# Reading the interface between a minibinder and a DUF4936 protein

A lone glutamate sat in a loop of the target site, a negative charge beside helices rich in alanine, leucine and glutamine. The target was a DUF4936 domain-containing protein from Pandoraea, possibly just one domain of it, and the binder was a helical minibinder of 75 residues.

Target sequence: MAAMHCYVYYRVAGAQASAARALVDALFQRMAAGSSATPRLQIRCDPVTGEHDGATSDATWMELYPDVSPGFVEQLEQQAAQLGLTQLLEGGRHVECFCDAPPCA

Starting binder sequence: GRLSERKLRNLRAALDEAREVEKKGRFSEEDRRVARAIKMLYEAYKEDEDEEARELAKEMKEVYEKILRKMRRQQ

Computed backbone of the complex, before any changes:
Amino acid sequence: MAAMHCYVYYRVAGAQASAARALVDALFQRMAAGSSATPRLQIRCDPVTGEHDGATSDATWMELYPDVSPGFVEQLEQQAAQLGLTQLLEGGRHVECFCDAPPCA
Amino acid sequence: GRLSERKLRNLRAALDEAREVEKKGRFSEEDRRVARAIKMLYEAYKEDEDEEARELAKEMKEVYEKILRKMRRQQ
């Protein structure tokens, strides 16, 4: 069975960054229970300079959930809503899941 | 460890932002979101395994209640 990876991205206002980070940490703790894969949080960066969005401006964040099972996203978004993270973020959480492409031949 | 230190640093930063909101005499919509955020952090961390995180959560609740009281007096 091909591994599935889920990516959740959204805009975070600079003034909310500390609170959003602490809520994402709580979300990761809830989702990592019994899991072998460690979720990661990433911030969009400039591909030329390597610099990420700054603390004084809105930033794009991405949560990475490697190697998850079907049904994971429903549980994830339920927990994000229970923590209030969904309400904190004005633009909403965007979720996309990908599997490894099958090898050729 | 390092994960515990990062967790506490983020909680302290969020609490500091809320304390700055508490000092204000008027509350913007952004300030109201900050106040709601520390209430959410209290609920998330009030029973955390780390005692220091639980204490920070208690402080967040206290700050939230002070902000809420000021909002009610101004409405």

No experiment stood behind any structure or binding outcome here; all were computed predictions. In each trial, a script mutated the running best, meaning the best design so far, and the variant was compared with it. Every mutation was in the binder. The starting design could not be placed on the target with confidence.

## Trial 1: L11F + D48E

When L11F + D48E was made, predicted binding went down. A leucine in the binder's first helix became aromatic, and a loop aspartate grew longer while keeping its charge. Neither design had a reliable placement, so contacts could not explain the decline.

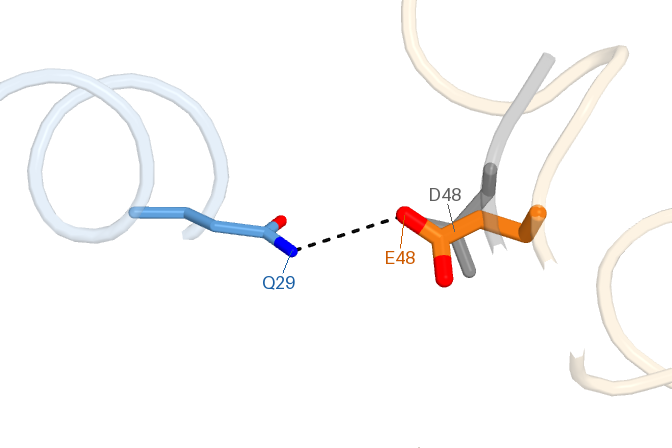
D48E is shown with target Q29, with the old side chain in gray, the new one in orange and the target residue in blue. The close-ups each come from a single predicted structure, whose polar contacts are dashed; the text counts only contacts that most of the models share.

## Trial 2: R33H + Y45S

What R33H + Y45S produced was weaker predicted binding. In the binder's second helix, a long cation became a shorter, mostly neutral ring, and a tyrosine shrank to serine. The binder's position remained uncertain, and the effects of the mutations could not be separated.

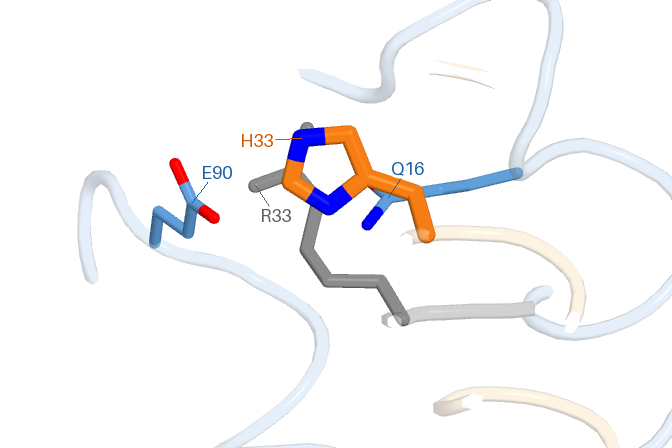
R33H is shown with target Q16 and E90.

## Trial 3: L41Y + D48T

L41Y + D48T appeared detrimental to modelled binding. It put a bulky, hydroxyl-bearing ring on the second helix and removed a negative charge from the loop. Again, there was no trustworthy interface from which to read a cause.

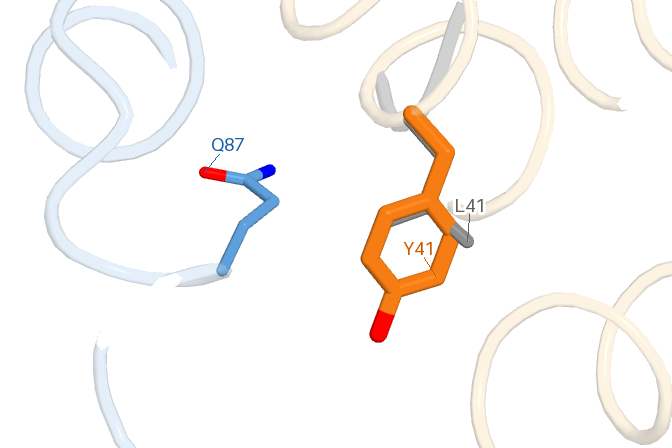
L41Y is shown with target Q87, the old binder laid onto the new pose.

## Trial 4: Y45K

Against the target, the Y45K form was predicted to perform worse than the running best. A flexible cation replaced an aromatic side chain on the second helix. This suggested that tyrosine offered something lysine lacked, although neither model was certain enough to show what.

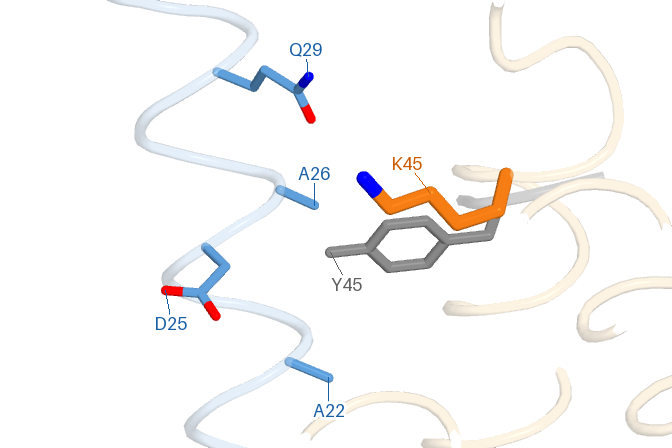
Y45K is shown with target A22, D25, A26 and Q29.

## Trial 5: V34L

With V34L in the binder, predicted binding stayed about where it was. This variant could be placed on the target, with its longer side chain grazing target A15, Q16 and A19. Such light contact presumably buried little surface. The starting design remained the running best.

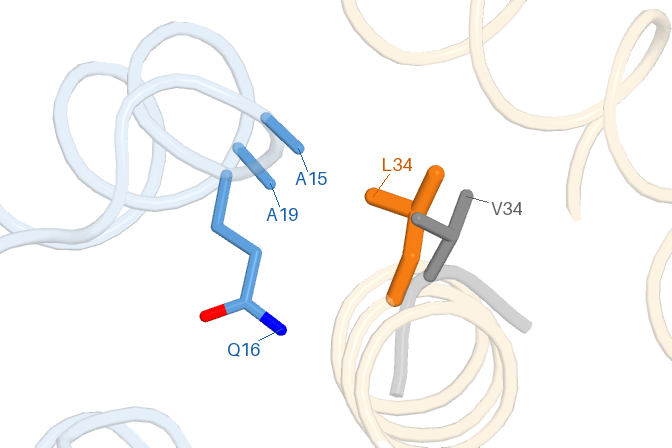
V34L is shown with target A15, Q16 and A19.

## Trial 6: K7N + R33K

What K7N + R33K produced was far tighter predicted binding. Where the starting design had no dependable contacts, binder N7 on the first helix now rested against target D25. Binder K33 on the second helix formed a salt bridge with target E90, the loop glutamate.

Lysine's compact charged tip suited a carboxylate partner, but arginine was also positive, so any advantage probably lay in shape or reach. Neither mutation could be credited alone, and both were carried forward.

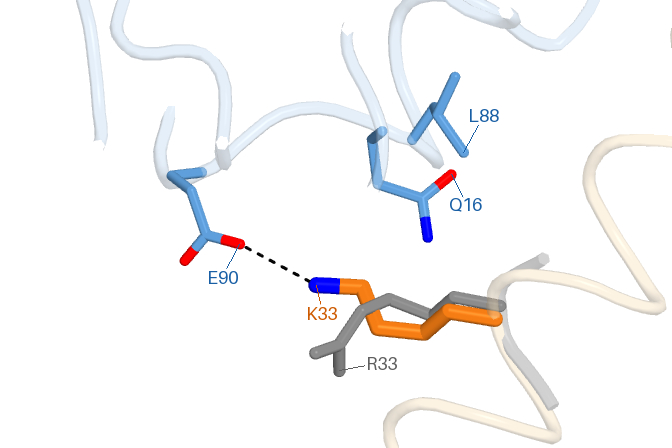
R33K is shown with target Q16, L88 and E90.

## Trial 7: A14W + A37V

A14W + A37V appeared severely detrimental to predicted binding. Binder A14 had lain against target A19, while binder A37 had just reached target Q16, A19 and L88. With both enlarged, the binder could no longer be positioned reliably. The alanines may have allowed a close approach between helices that tryptophan, valine or both obstructed.

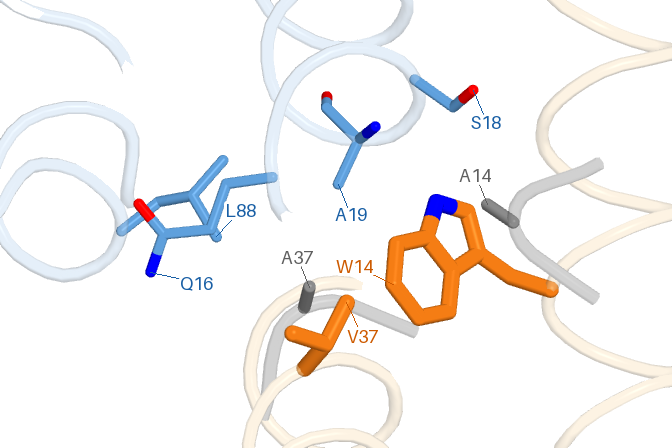
A14W + A37V is shown with target Q16, S18, A19 and L88.

## Trial 8: A14E + K33L

The A14E + K33L form performed far worse than the running best in the predictions. Binder E14 kept alanine's contact with target A19, hydrogen-bonded to its backbone and also met target S18. Binder L33, however, gave up the salt bridge to target E90 and only brushed target Q16.

Elsewhere, binder M40 gained contact with target Q87, and binder L11 came away from target A22. The new contacts evidently did not make up for what the pair cost.

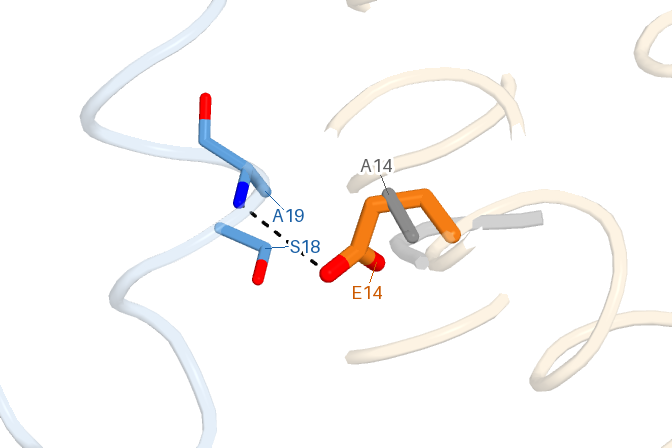
A14E is shown with target S18 and A19.

## Trial 9: K33L

When K33L was made alone, computed binding fell. The salt bridge to target E90 again gave way to a glancing contact with target Q16, supporting the inference that the charge pair mattered. The loss was smaller than with A14E + K33L, so A14E seemed to have added its own penalty, perhaps from pressing a charge against a largely nonpolar surface. K33 stayed.

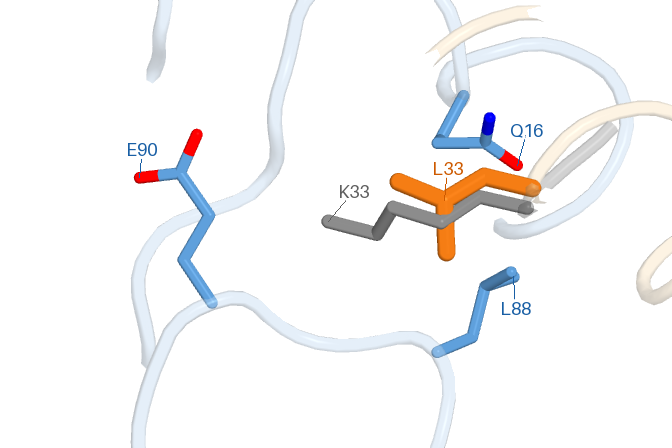
K33L is shown with target Q16, L88 and E90.

## Trial 10: L41R

What L41R produced was much weaker predicted binding. Binder L41 had nestled against target A19, A22 and L23, whereas the arginine variant had no reliable placement. That hydrophobic patch offered nothing to replace the water around a charged group, a likely reason for the loss.

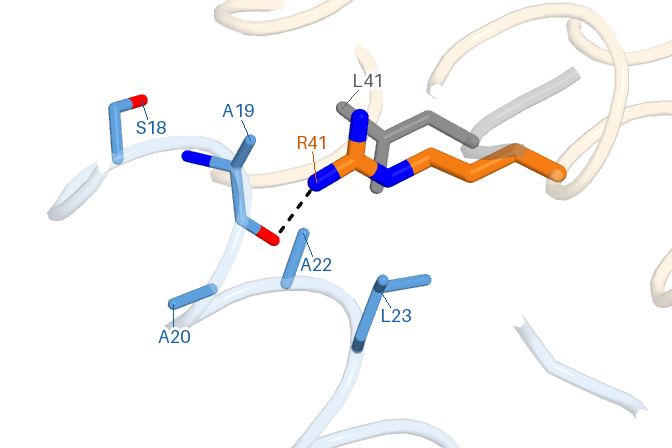
L41R is shown with target S18, A19, A20, A22 and L23.

## Trial 11: R6H

R6H appeared inconsequential for modelled binding. Binder R6 had formed a salt bridge with target D25 while lying against the like-charged target R21. Histidine lost that bridge but stayed against R21 and hydrogen-bonded to it. Removing an attraction and a repulsion together may have left the balance about even, and R6 was retained.

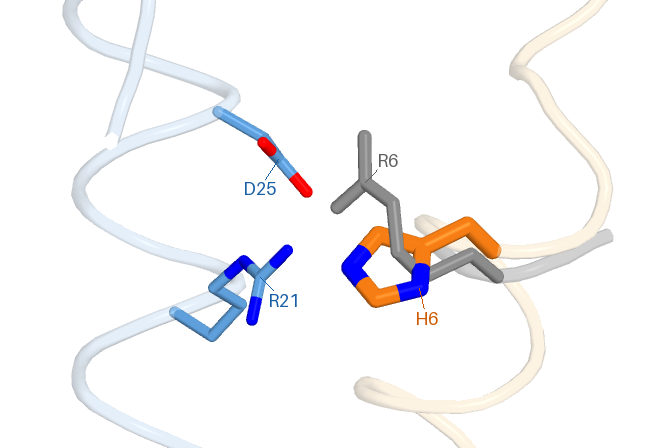
R6H is shown with target R21 and D25.

## Trial 12: L41A

Against the target, the L41A form was predicted to perform far worse than the running best. Leucine's packing on target A19, A22 and L23 dwindled to a faint touch on L23. The first helix's contacts shifted too: binder N10 left target S18 for target A22 and a hydrogen bond to target D25, binder A14 met target S18, and binder R6 stopped packing against target R21.

Alanine was nonpolar and well suited to a helix, so this result suggested that the position also needed enough bulk to cover the patch.

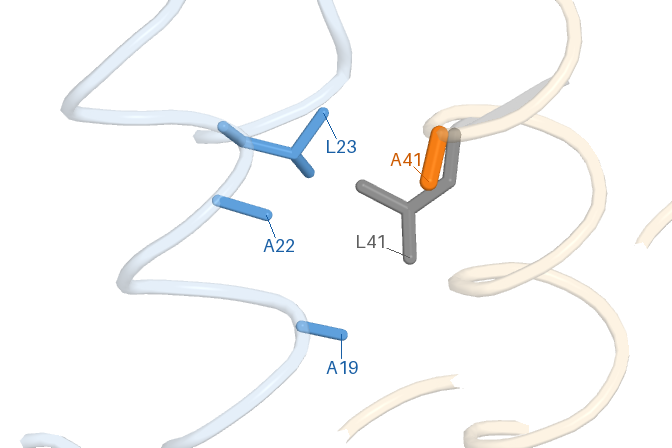
L41A is shown with target A19, A22 and L23.

## Trial 13: E17H

When E17H was made, predicted binding went up. Glutamate on the first helix had scarcely reached target A15, but histidine lay against it and hydrogen-bonded to its backbone. Binder A37 also settled onto target L88. A mostly neutral ring, able both to pack and to hydrogen-bond, plausibly suited this spot better than a carboxylate. E17H joined the running best.

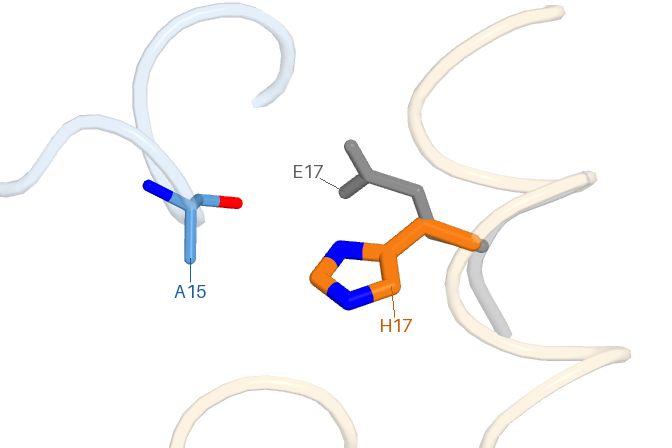
E17H is shown with target A15.

## Trial 14: V34F

What V34F produced was tighter computed binding. Valine had only skimmed target Q16, whereas binder F34 packed against target Q16 and A19 and made a backbone hydrogen bond to Q16. Further hydrogen bonds linked binder N10 to target D25, binder H17 to target S18, and the backbone of binder E30 to target Q16.

Meanwhile, binder R6, N10 and L11 lost their packing on target R21, S18 and A22, respectively. The benefit may therefore have come from a wider reseating of the binder. V34F was carried forward.

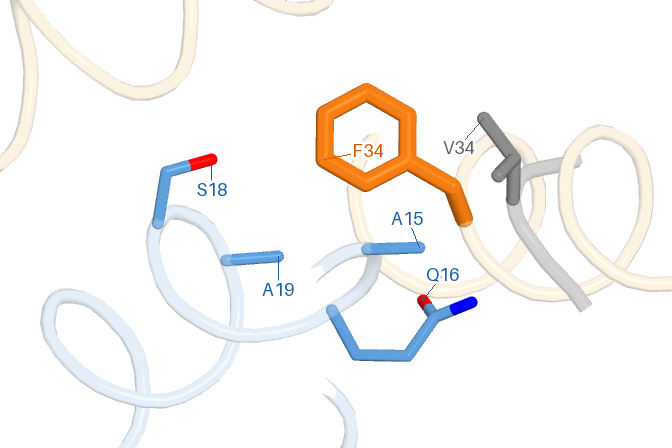
V34F is shown with target A15, Q16, S18 and A19.

## Trial 15: A13D

A13D appeared to make little difference to predicted binding. Alanine and aspartate alike made only marginal contact with target S18, so the added charge probably remained in solvent. The running best kept A13.

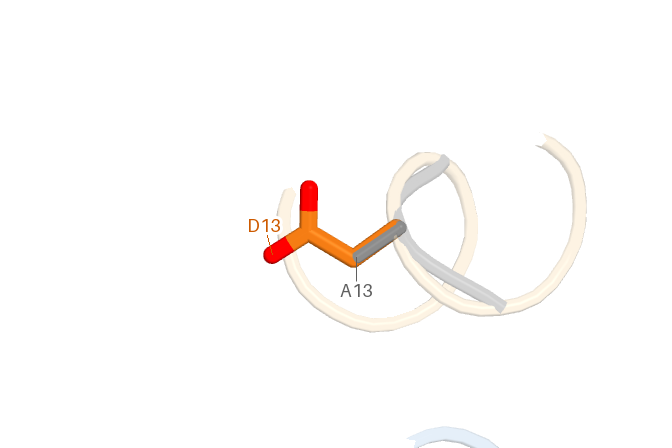
A13D is shown with no target residue close enough to be drawn.

## Trial 16: F34T

The F34T form was predicted to perform on a par with the running best. Threonine lost the ring's packing but still hydrogen-bonded to target Q16. Binder N10, L11 and A14 gained packing on target S18, A22 and A19, respectively. In exchange, hydrogen bonds disappeared between binder N10 and target D25, binder H17 and target S18, and binder K33 and the backbone of target L88.

An aromatic ring thus seemed dispensable. Phenylalanine and threonine shared a hydrogen bond to target Q16 that neither valine nor leucine had shown, which may have mattered more than size. F34 stayed.

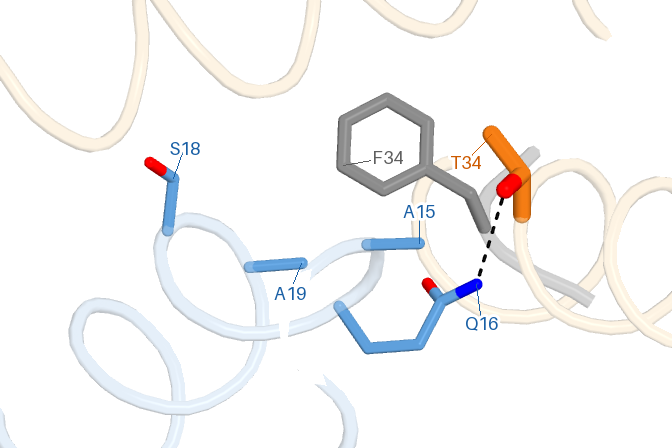
F34T is shown with target A15, Q16, S18 and A19.

## Trial 17: N10R

With N10R in the binder, modelled binding stayed roughly level. Both side chains lay against target R21, and asparagine's hydrogen bond to target D25 became a salt bridge. Arginine also brought its positive charge near R21, which probably offset the attraction, echoing the situation at binder position 6. N10 was kept.

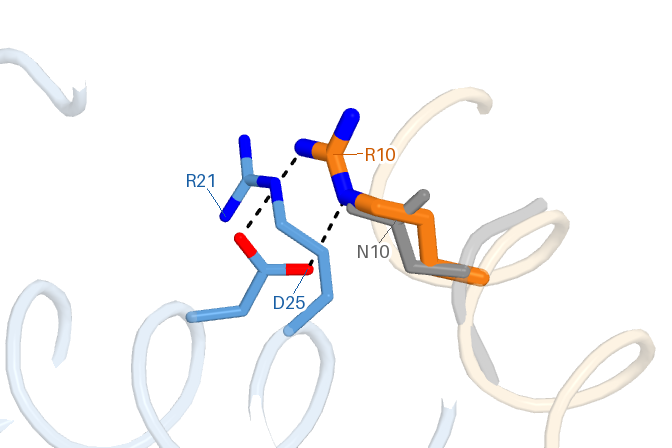
N10R is shown with target R21 and D25.

## Trial 18: N10Y + L41F

What N10Y + L41F produced was far weaker predicted binding. Binder N10 had engaged target R21 and D25, and binder L41 had covered target A19, A22 and L23. With aromatic rings at both positions, no dependable placement remained. Crowding was a plausible cause, but either mutation could have been responsible.

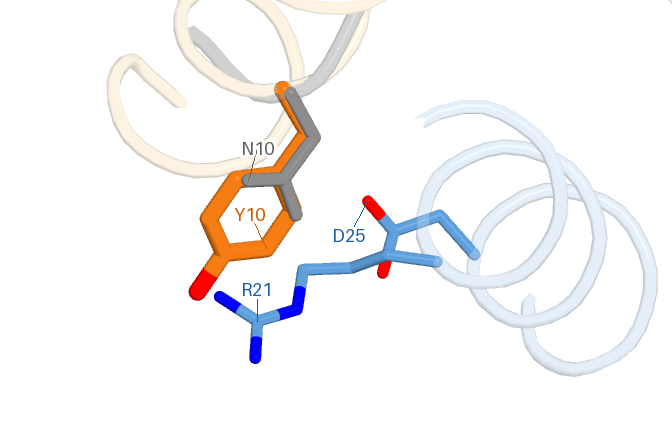
N10Y is shown with target R21 and D25, the variant laid onto the earlier design's pose.

## Trial 19: M40S

M40S appeared inconsequential for computed binding. Methionine had rested on target L83 and G84, while serine only grazed these and target L23. Losing that packing at little cost suggested that position 40 contributed much less than its neighbour, binder L41. The mutation was not adopted.

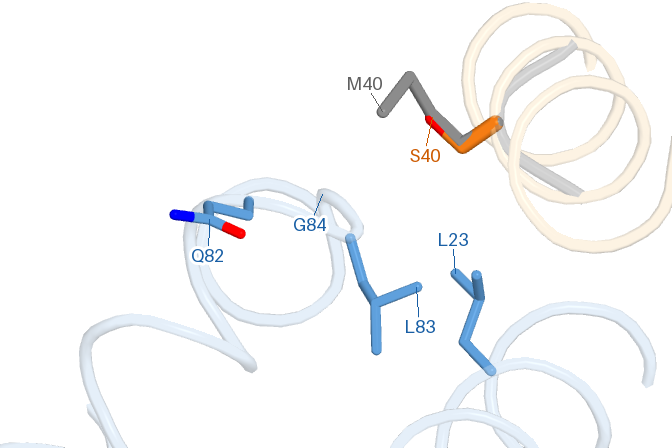
M40S is shown with target L23, Q82, L83 and G84.

## The final design

The overall best was K7N + E17H + R33K + V34F. It was predicted to bind far better than the starting design, and its interface was modelled with confidence.

Final binder sequence: GRLSERNLRNLRAALDHAREVEKKGRFSEEDRKFARAIKMLYEAYKEDEDEEARELAKEMKEVYEKILRKMRRQQ

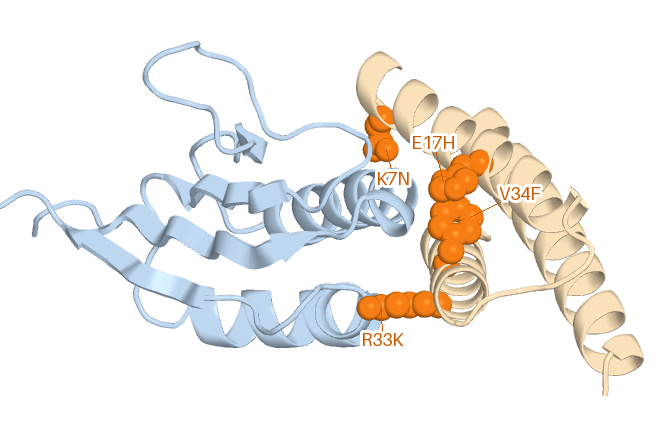
The whole final complex is shown with the target in pale blue, the binder in pale orange and the side chains that differ from the start as orange spheres.

## What this target wanted from a binder

The predictions most clearly favored a medium-sized hydrophobic side chain, leucine, at binder position 41 against target A19, A22 and L23, and a lysine at position 33 reaching target E90 and L88. They also favored histidine at position 17, near target A15 and S18, and a residue at position 34 that hydrogen-bonded to target Q16, with phenylalanine and threonine serving about equally.

Around these, binder N7 met target D25, although its contribution was never isolated. Binder Y45 lay against target A26 and hydrogen-bonded to target Q29, and tyrosine had been preferred to lysine there. Binder positions 6, 10, 13 and 40 tolerated the single mutations tried, and arginine at 6 or 10 offered no clear advantage beside the opposing charges of target R21 and D25.

The predictions argued against charging or shrinking binder position 41 and against exchanging K33 for a nonpolar residue. On the less certain evidence of paired mutations, they also favored keeping the small alanines at binder positions 14 and 37 and avoiding aromatic rings at 41.